A phenylalanine on the face of a β-sheet is the most distinctive residue of this site on the target, a PKD domain-containing protein from Bacteroidota. Valine, threonine and isoleucine side chains extend the surface near it, with polar and charged groups alongside.

Target sequence: MTRILFVFLVFAAFACEKDNCDVDCDAALIPTAKFQYSKFRCDNGIFQCVQFQNVSENINGGTKYNWTFGDGEGSNEENPNHSYQHNGEFNVVLKVTNCNGTASFYTEIIDISTN

The starting design was a minibinder of 94 residues: GTYLSASAEYDKKTDTYIIDVEYEDDNGPVYLNVEISKKEVEELAQKKNAAIVYEAEDFVVFFNYRKKEFEVTVFEDSDDSFSPLDSIKVPVKQ

Co-folded model of the target and the binder:
């Protein structure tokens, strides 16, 4: 009478590693670009800094981000941190592009002033 | 080189703002005629995230409204680039 040892495996393959995730670009939705931000002083109070939080919807692992900060600088990071060298009103633009080629834009004018 | 010009006026009969934009680069001029309702402009003036966006093949044009002026900003929007090219502020003519 042969006893079979059953080892049931929890499929760890359900964990999606960055390199092993399939993104279905044909099924990607039209994205909805949006951001939030927090202002703070940086470099010992010399500059005004902004931490941006990307809260865009209908995105996936293949989504690309393009930022312009209104001072001639930009970023391709999802959640950039940016230092403004001057006070003023800056038009910040976020472009969100899904891998199916659809894109969305969100803009906000940010007032950078000393407290 | 590049060249941006714009004009804006309010048409009382239709209750709309009419913005004409000319942008020229090495590929020649692009002309836009944009009509924005007064309601939409008031929404632009109330919200910091309010911009009217017009997409062209290689350019995106943003319209903001503050202090009775339109700010017209042209962005390069190509395969590998999204960056501001030029900007102009235009008062509204009556």
């Amino acid at each position: 009478m042969t006893r079979i040892l059953f080892v049931f495996l929890v499929f760890a393959a359900f964990a999606c590693e960055k390199d092993n995730c399939d993104v279905d670009c044909d099924a990607a939705l039209i994205p909805t670009a949006k951001f939030q931000y927090s202002k703070f002083r940086c470099d010992n109070g010399i500059f005004q800094c902004v931490q941006f939080q990307n809260v865009s919807e209908n995105i996936n692992g293949g989504t690309k981000y393009n930022w312009t900060f209104g001072d001639g600088e930009g970023s391709n990071e999802e959640n950039p941190n940016h230092s403004y060298q001057h006070n003023g009103e800056f038009n910040v633009v976020l472009k969100v592009t899904n891998c199916n080629g659809t894109a969305s834009f969100y803009t906000e004018i940010i007032d950078i002033s000393t407290n | 080189g590049t060249y941006l010009s714009a004009s804006a006026e309010y048409d009382k009969k239709t209750d709309t703002y009419i913005i004409d934009v000319e942008y020229e680069d090495d590929n020649g001029p692009v002309y836009l005629n944009v009509e924005i309702s007064k309601k939409e402009v008031e929404e632009l003036a109330q919200k910091k995230n309010a911009a009217i966006v017009y997409e062209a093949e290689d350019f995106v044009v943003f319209f903001n409204y503050r202090k009775k002026e339109f700010e017209v900003t042209v962005f390069e929007d190509s395969d590998d680039s999204f960056s501001p090219l030029d900007s102009i502020k235009v008062p509204v003519k009556q």

All structures here were computed, and every statement about binding rests on a prediction for the interface, with nothing measured.

In the starting model that phenylalanine, target Phe105, lay against binder Glu55, Val60, Phe62 and Phe82. Salt bridges joined binder Arg66 to target Glu89 and binder Asp77 to target Lys95. Each round mutated the best design so far, called the reference, and was judged against it.

Round 1 made K48Y in a binder loop, where Lys48 shared a backbone hydrogen bond with target Ile109. Predicted affinity decreased, and the starting design remained the reference. The variant could not be placed on the target with confidence, so its contacts are unknown. Tyrosine has the same backbone groups as lysine, but its bulky ring may have suited this spot less than a flexible, positive chain.

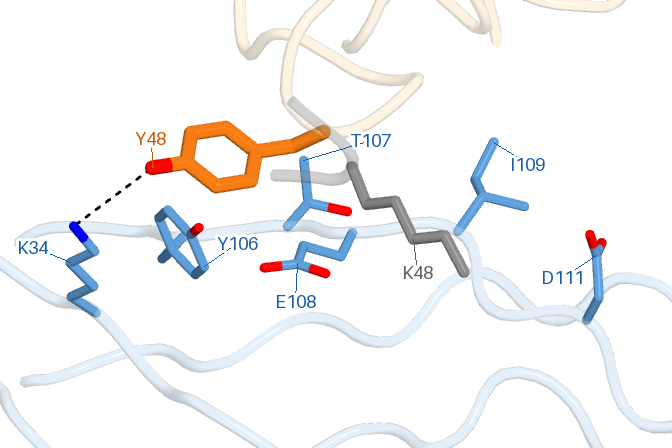
K48Y near target Tyr106, Ile109 and Asp111, with the old side chain in gray, the new one in orange and target residues in blue. In every panel, a dashed line is a polar contact in that particular model; the text goes by what most predictions agree on, which may be fewer bonds.

Round 2 tested D79L at a binder loop aspartate that only grazed target Lys64. Computed binding stayed about level, and the mutation was not kept. Leu79 found no lasting contact, which suggests that a hydrophobic side chain had little to bury itself against here.

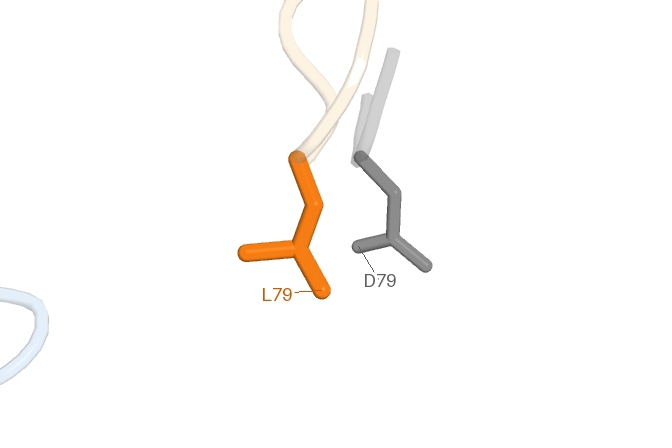
D79L, with no target residue near enough to be drawn.

In round 3, K48I again replaced the lysine whose backbone paired with target Ile109. Computed binding went down sharply, leaving the reference unchanged. No reliable pose emerged to explain the drop. Isoleucine branches close to the backbone and may have constrained the loop, although it also removed the positive charge, as tyrosine had.

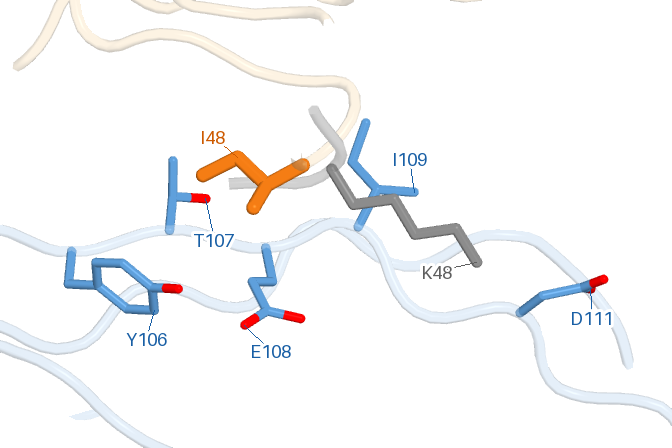
K48I beside target Tyr106, Thr107, Glu108, Ile109 and Asp111.

Round 4 introduced N64F on binder strand 5, where Asn64 had made only faint contact with target Asn91 and Ile109. The variant was predicted to bind more tightly and became the reference. Phe64 rested against target Asn91 and Thr107, probably filling space that the smaller asparagine had left open. Elsewhere, binder Glu71 gained a hydrogen bond to target Asn91, while binder Ala50 and Arg66 settled against target Ile109 and Glu89, respectively. Binder Asn49 lost its hydrogen bond to target Tyr106 and its contact with Glu108.

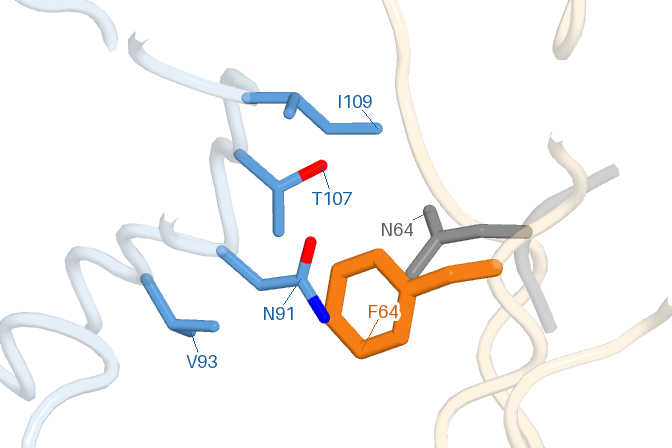
N64F among target Asn91, Val93, Thr107 and Ile109.

Round 5 combined K48R and D79P. In the reference, binder Lys48 now only brushed target Tyr106, Thr107 and Glu108, and binder Asp79 had no stable partner. Predicted affinity increased, and both mutations were carried forward. Arg48 restored the backbone pairing with target Ile109, lay against that residue, hydrogen-bonded to its backbone and formed a salt bridge with target Asp111. Pro79 merely skimmed target Lys64. The contacts point toward arginine, whose long chain can pack while its tip pairs with an acid, but neither mutation was tested alone.

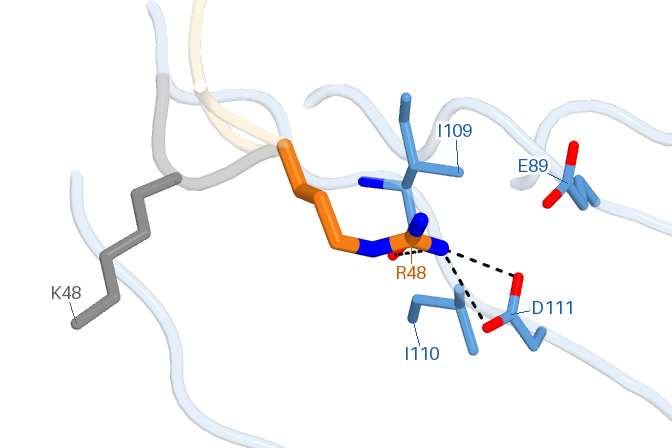
K48R with target Glu89, Ile109, Ile110 and Asp111.

Round 6 paired E55Y with R66H. Binder Glu55, on strand 4, scarcely reached target Phe105, while binder Arg66, on strand 5, bridged to target Glu89 and leaned on Ile109. Together the mutations were expected to reduce affinity, and both were dropped. Tyr55 did pack against Phe105, and His66 kept the Ile109 contact, but a hydrogen bond replaced the salt bridge to Glu89. Binder Arg48 also lost its bridge to target Asp111. The lost charge pairs may have outweighed the added packing.

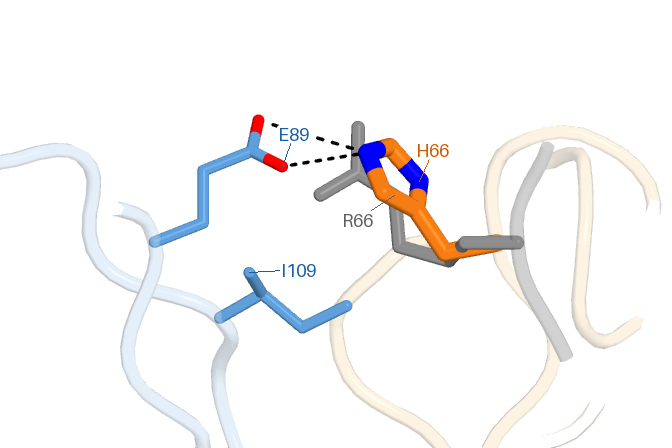
R66H next to target Glu89 and Ile109.

Round 7 made F82Q on binder strand 7, where the ring had covered target Asn66, Thr68, Val93, Lys95 and Phe105. Predicted affinity fell steeply, so Phe82 stayed. The variant's position on the target was uncertain. A polar glutamine probably could not replace a broad ring lying across nonpolar surface, which can include the hydrocarbon stem of a lysine.

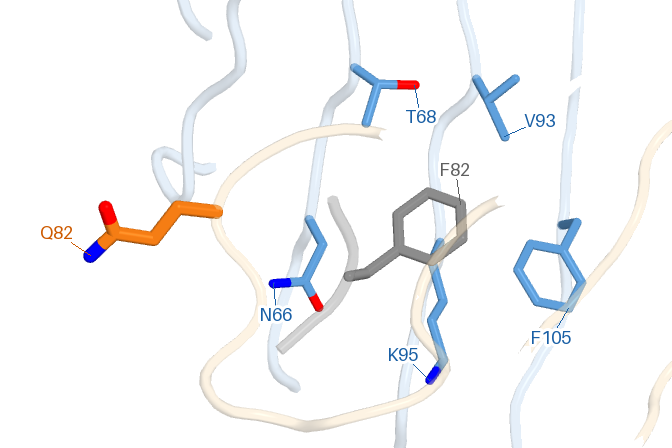
F82Q laid onto the earlier design's pose, with target Asn66, Thr68, Val93, Lys95 and Phe105.

Round 8 applied R48K and R66G. Both binder arginines had touched target Ile109, with Arg48 bridging to target Asp111 and Arg66 to target Glu89. This variant was predicted to bind far more weakly and was discarded. Lys48 hardly met Ile109, and Gly66 held no consistent contact. Keeping a positive charge at position 48 thus did not preserve its interactions in this variant. Glycine may also have loosened strand 5, and the two effects cannot be separated.

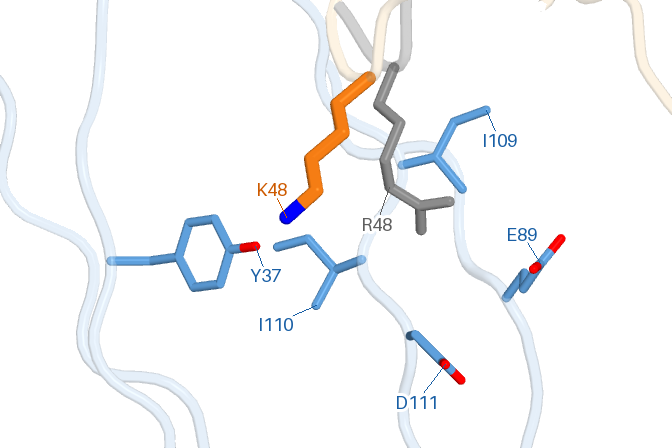
R48K near target Tyr37, Glu89, Ile109 and Asp111.

In round 9, E71S shortened the glutamate on binder strand 6 that hydrogen-bonded to target Asn91. A large decrease in predicted affinity followed, and the reference stood. Ser71 made only glancing contact with Asn91. Serine can form hydrogen bonds too, but it was probably too short to make this one.

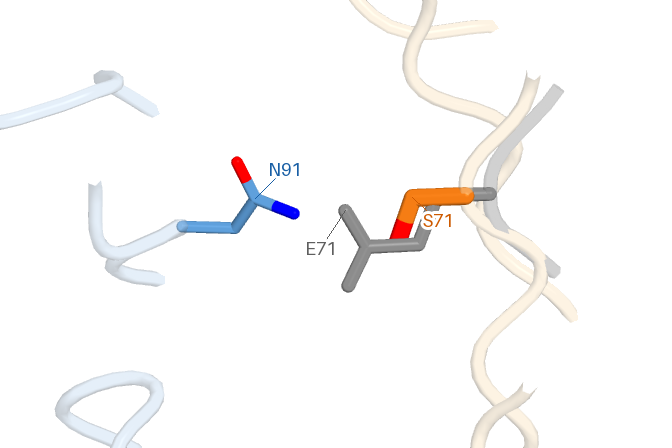
E71S opposite target Asn91.

Round 10 changed the same strand with F75R and D77L. Binder Phe75 had rested on target Thr68, and binder Asp77 had paired with target Lys95. Computed binding dropped a long way, and neither mutation was retained. Without a trustworthy pose, the reason is conjecture: the pair removed a packing ring and an acidic partner while bringing positive charge near Lys95. Either mutation could have dominated.

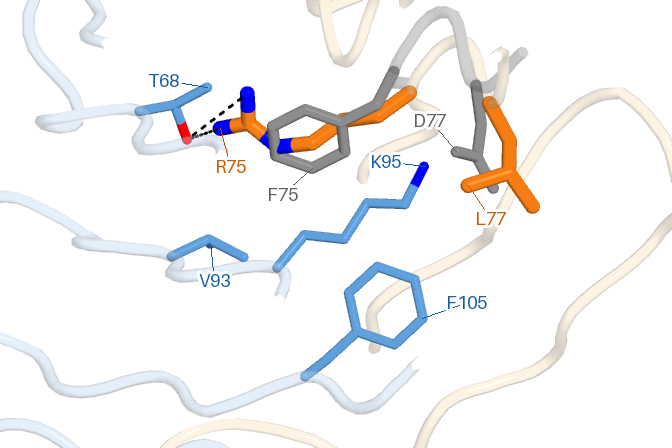
F75R and D77L with target Thr68, Val93, Lys95 and Phe105.

Round 11 tried F62L on binder strand 5, where Phe62 had contacted target Val93 and Phe105. The mutation was expected to reduce affinity and was set aside. Leu62 still met Val93 but no longer packed against Phe105, and binder Pro84 came away from target Thr68. Hydrophobic character alone seemed insufficient without the reach and flat face of the ring.

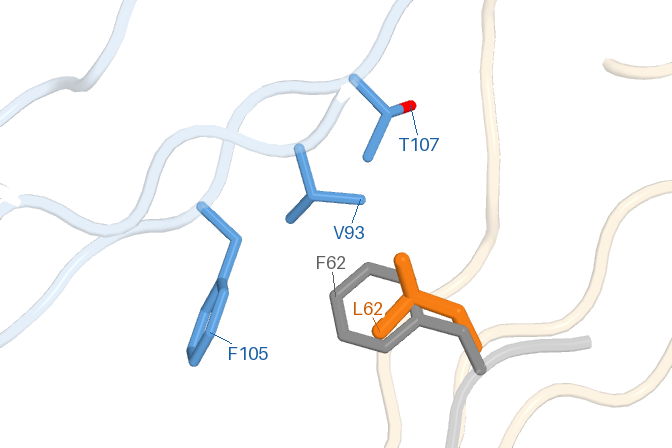
F62L facing target Val93, Phe105 and Thr107.

Round 12 brought A50H to a binder loop alanine in slight contact with target Thr107. Computed binding went down, so alanine remained. His50 packed against Thr107 and hydrogen-bonded to it through both backbone and side chain. However, the binder shifted, and its Arg48 lost the packing against target Ile109 and the bridge to Asp111. Making room for the new contacts apparently cost more than they returned.

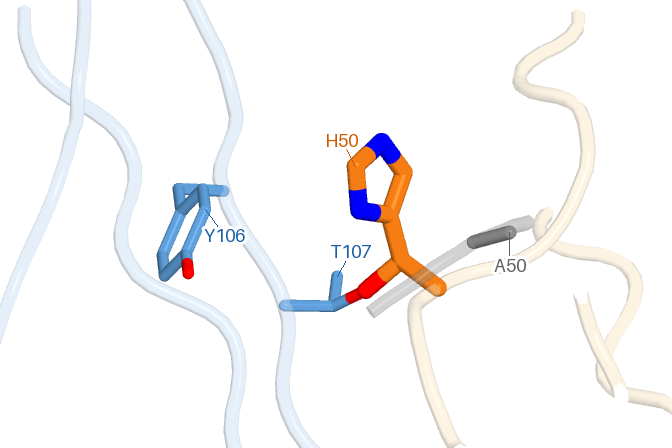
A50H alongside target Tyr106 and Thr107.

In round 13, R66M alone replaced the binder arginine that paired with target Glu89 and lay against Ile109. Weaker binding was predicted, and the reference was kept. Met66 preserved the Ile109 contact but could not form the salt bridge, and the bridge from binder Arg48 to target Asp111 disappeared as well. Like the histidine and glycine variants, this suggests that position 66 needed charge as well as packing.

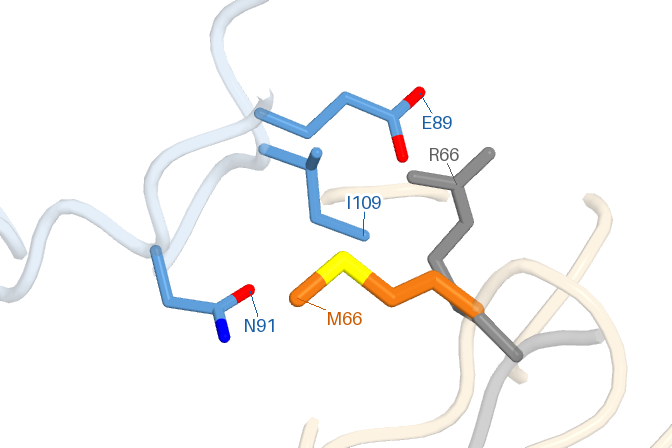
R66M near target Glu89, Asn91 and Ile109.

Round 14 made E55Q, neutralizing the binder glutamate at the fringe of target Phe105. Predicted affinity was essentially unchanged, and the mutation was not adopted. Gln55 remained just as peripheral. Binder Phe62 gained contact with target Thr107, while binder Asn49 and Pro84 lost their packing against target Tyr106 and Thr68, respectively. The charge at position 55 appeared to matter little.

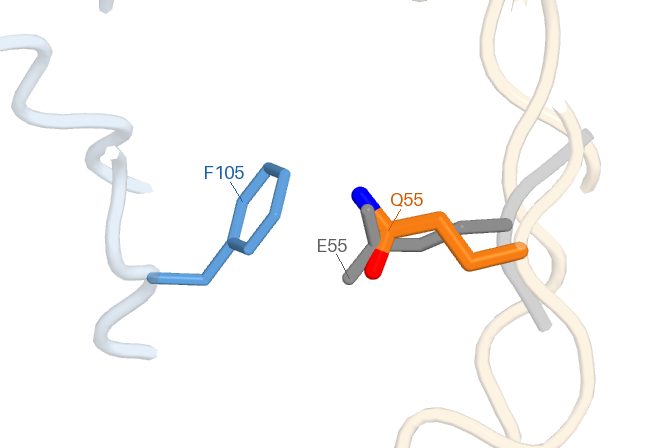
E55Q beside target Phe105.

Round 15 tested P84E on binder strand 7, where the proline had sat against target Thr68. Computed binding went up, making this variant the reference. Glu84 only lightly touched target Thr68 and Gly70, so the contacts do not explain the gain. One possibility is that glutamate suited the strand better than proline, which restricts the backbone and lacks an amide hydrogen.

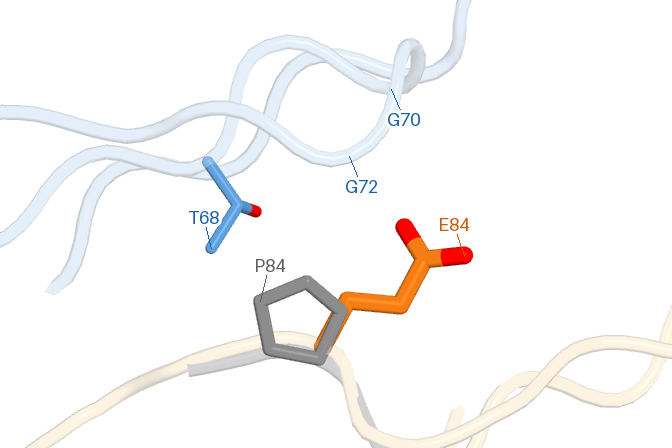
P84E with target Thr68, Gly70 and Gly72.

Round 16 applied E84G, removing the binder side chain that grazed target Thr68 and Gly70. The change was expected to reduce affinity greatly, and Glu84 was retained. Gly84 kept a marginal contact with Thr68, but the pose moved, and binder Arg48 lost its packing against target Ile109 and its bridge to Asp111. Glycine may have made the strand too flexible where proline had been too restrictive.

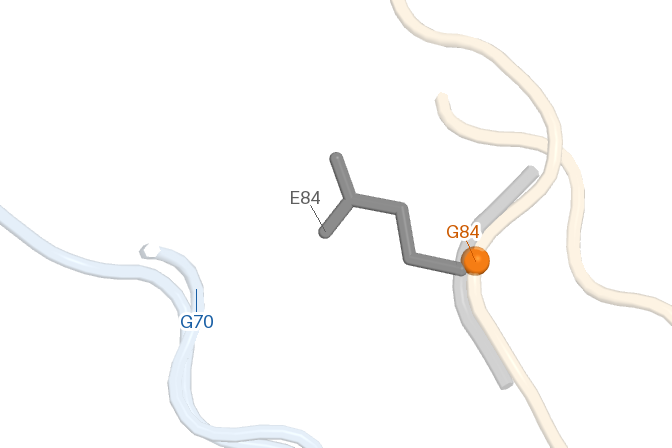
E84G near target Gly70.

The best design overall came from round 15 and carried K48R, N64F, D79P and P84E. It was predicted to bind far more tightly than the starting design, and its interface was modelled with confidence.

Final sequence: GTYLSASAEYDKKTDTYIIDVEYEDDNGPVYLNVEISKKEVEELAQKRNAAIVYEAEDFVVFFFYRKKEFEVTVFEDSPDSFSELDSIKVPVKQ

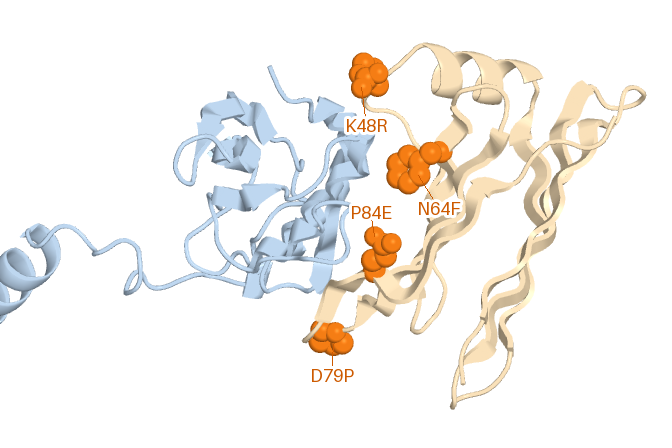
The whole final complex, with the target in pale blue, the binder in pale orange and the side chains that differ from the start as orange spheres.

Taken together, the predictions favored a binder that laid aromatic rings across the target's sheet. Binder Phe62 and Phe82 covered target Val93 and Phe105, and binder Phe64 extended the packing to target Asn91 and Thr107. Binder Phe75 covered target Thr68, although its contribution was never isolated.

Around those rings, the models favored polar side chains with the length and charge to reach a partner. Arginines at binder positions 48 and 66 both packed against target Ile109 while pairing with Asp111 and Glu89, respectively, and binder Lys67 also paired with Glu89 in the final model. Binder Glu71 reached target Asn91, and binder Asp77 matched target Lys95. At binder position 84, glutamate was preferred to proline or glycine despite making little contact.

The predictions argued against smaller or polar replacements for the central rings, tyrosine or isoleucine at binder position 48, loss of charge at 66, a short side chain at 71 and the bulk of histidine at 50. Glutamine at 55 and leucine at 79 made little difference. Added contacts did not raise predicted affinity in the variants that gave up the arginine salt bridges.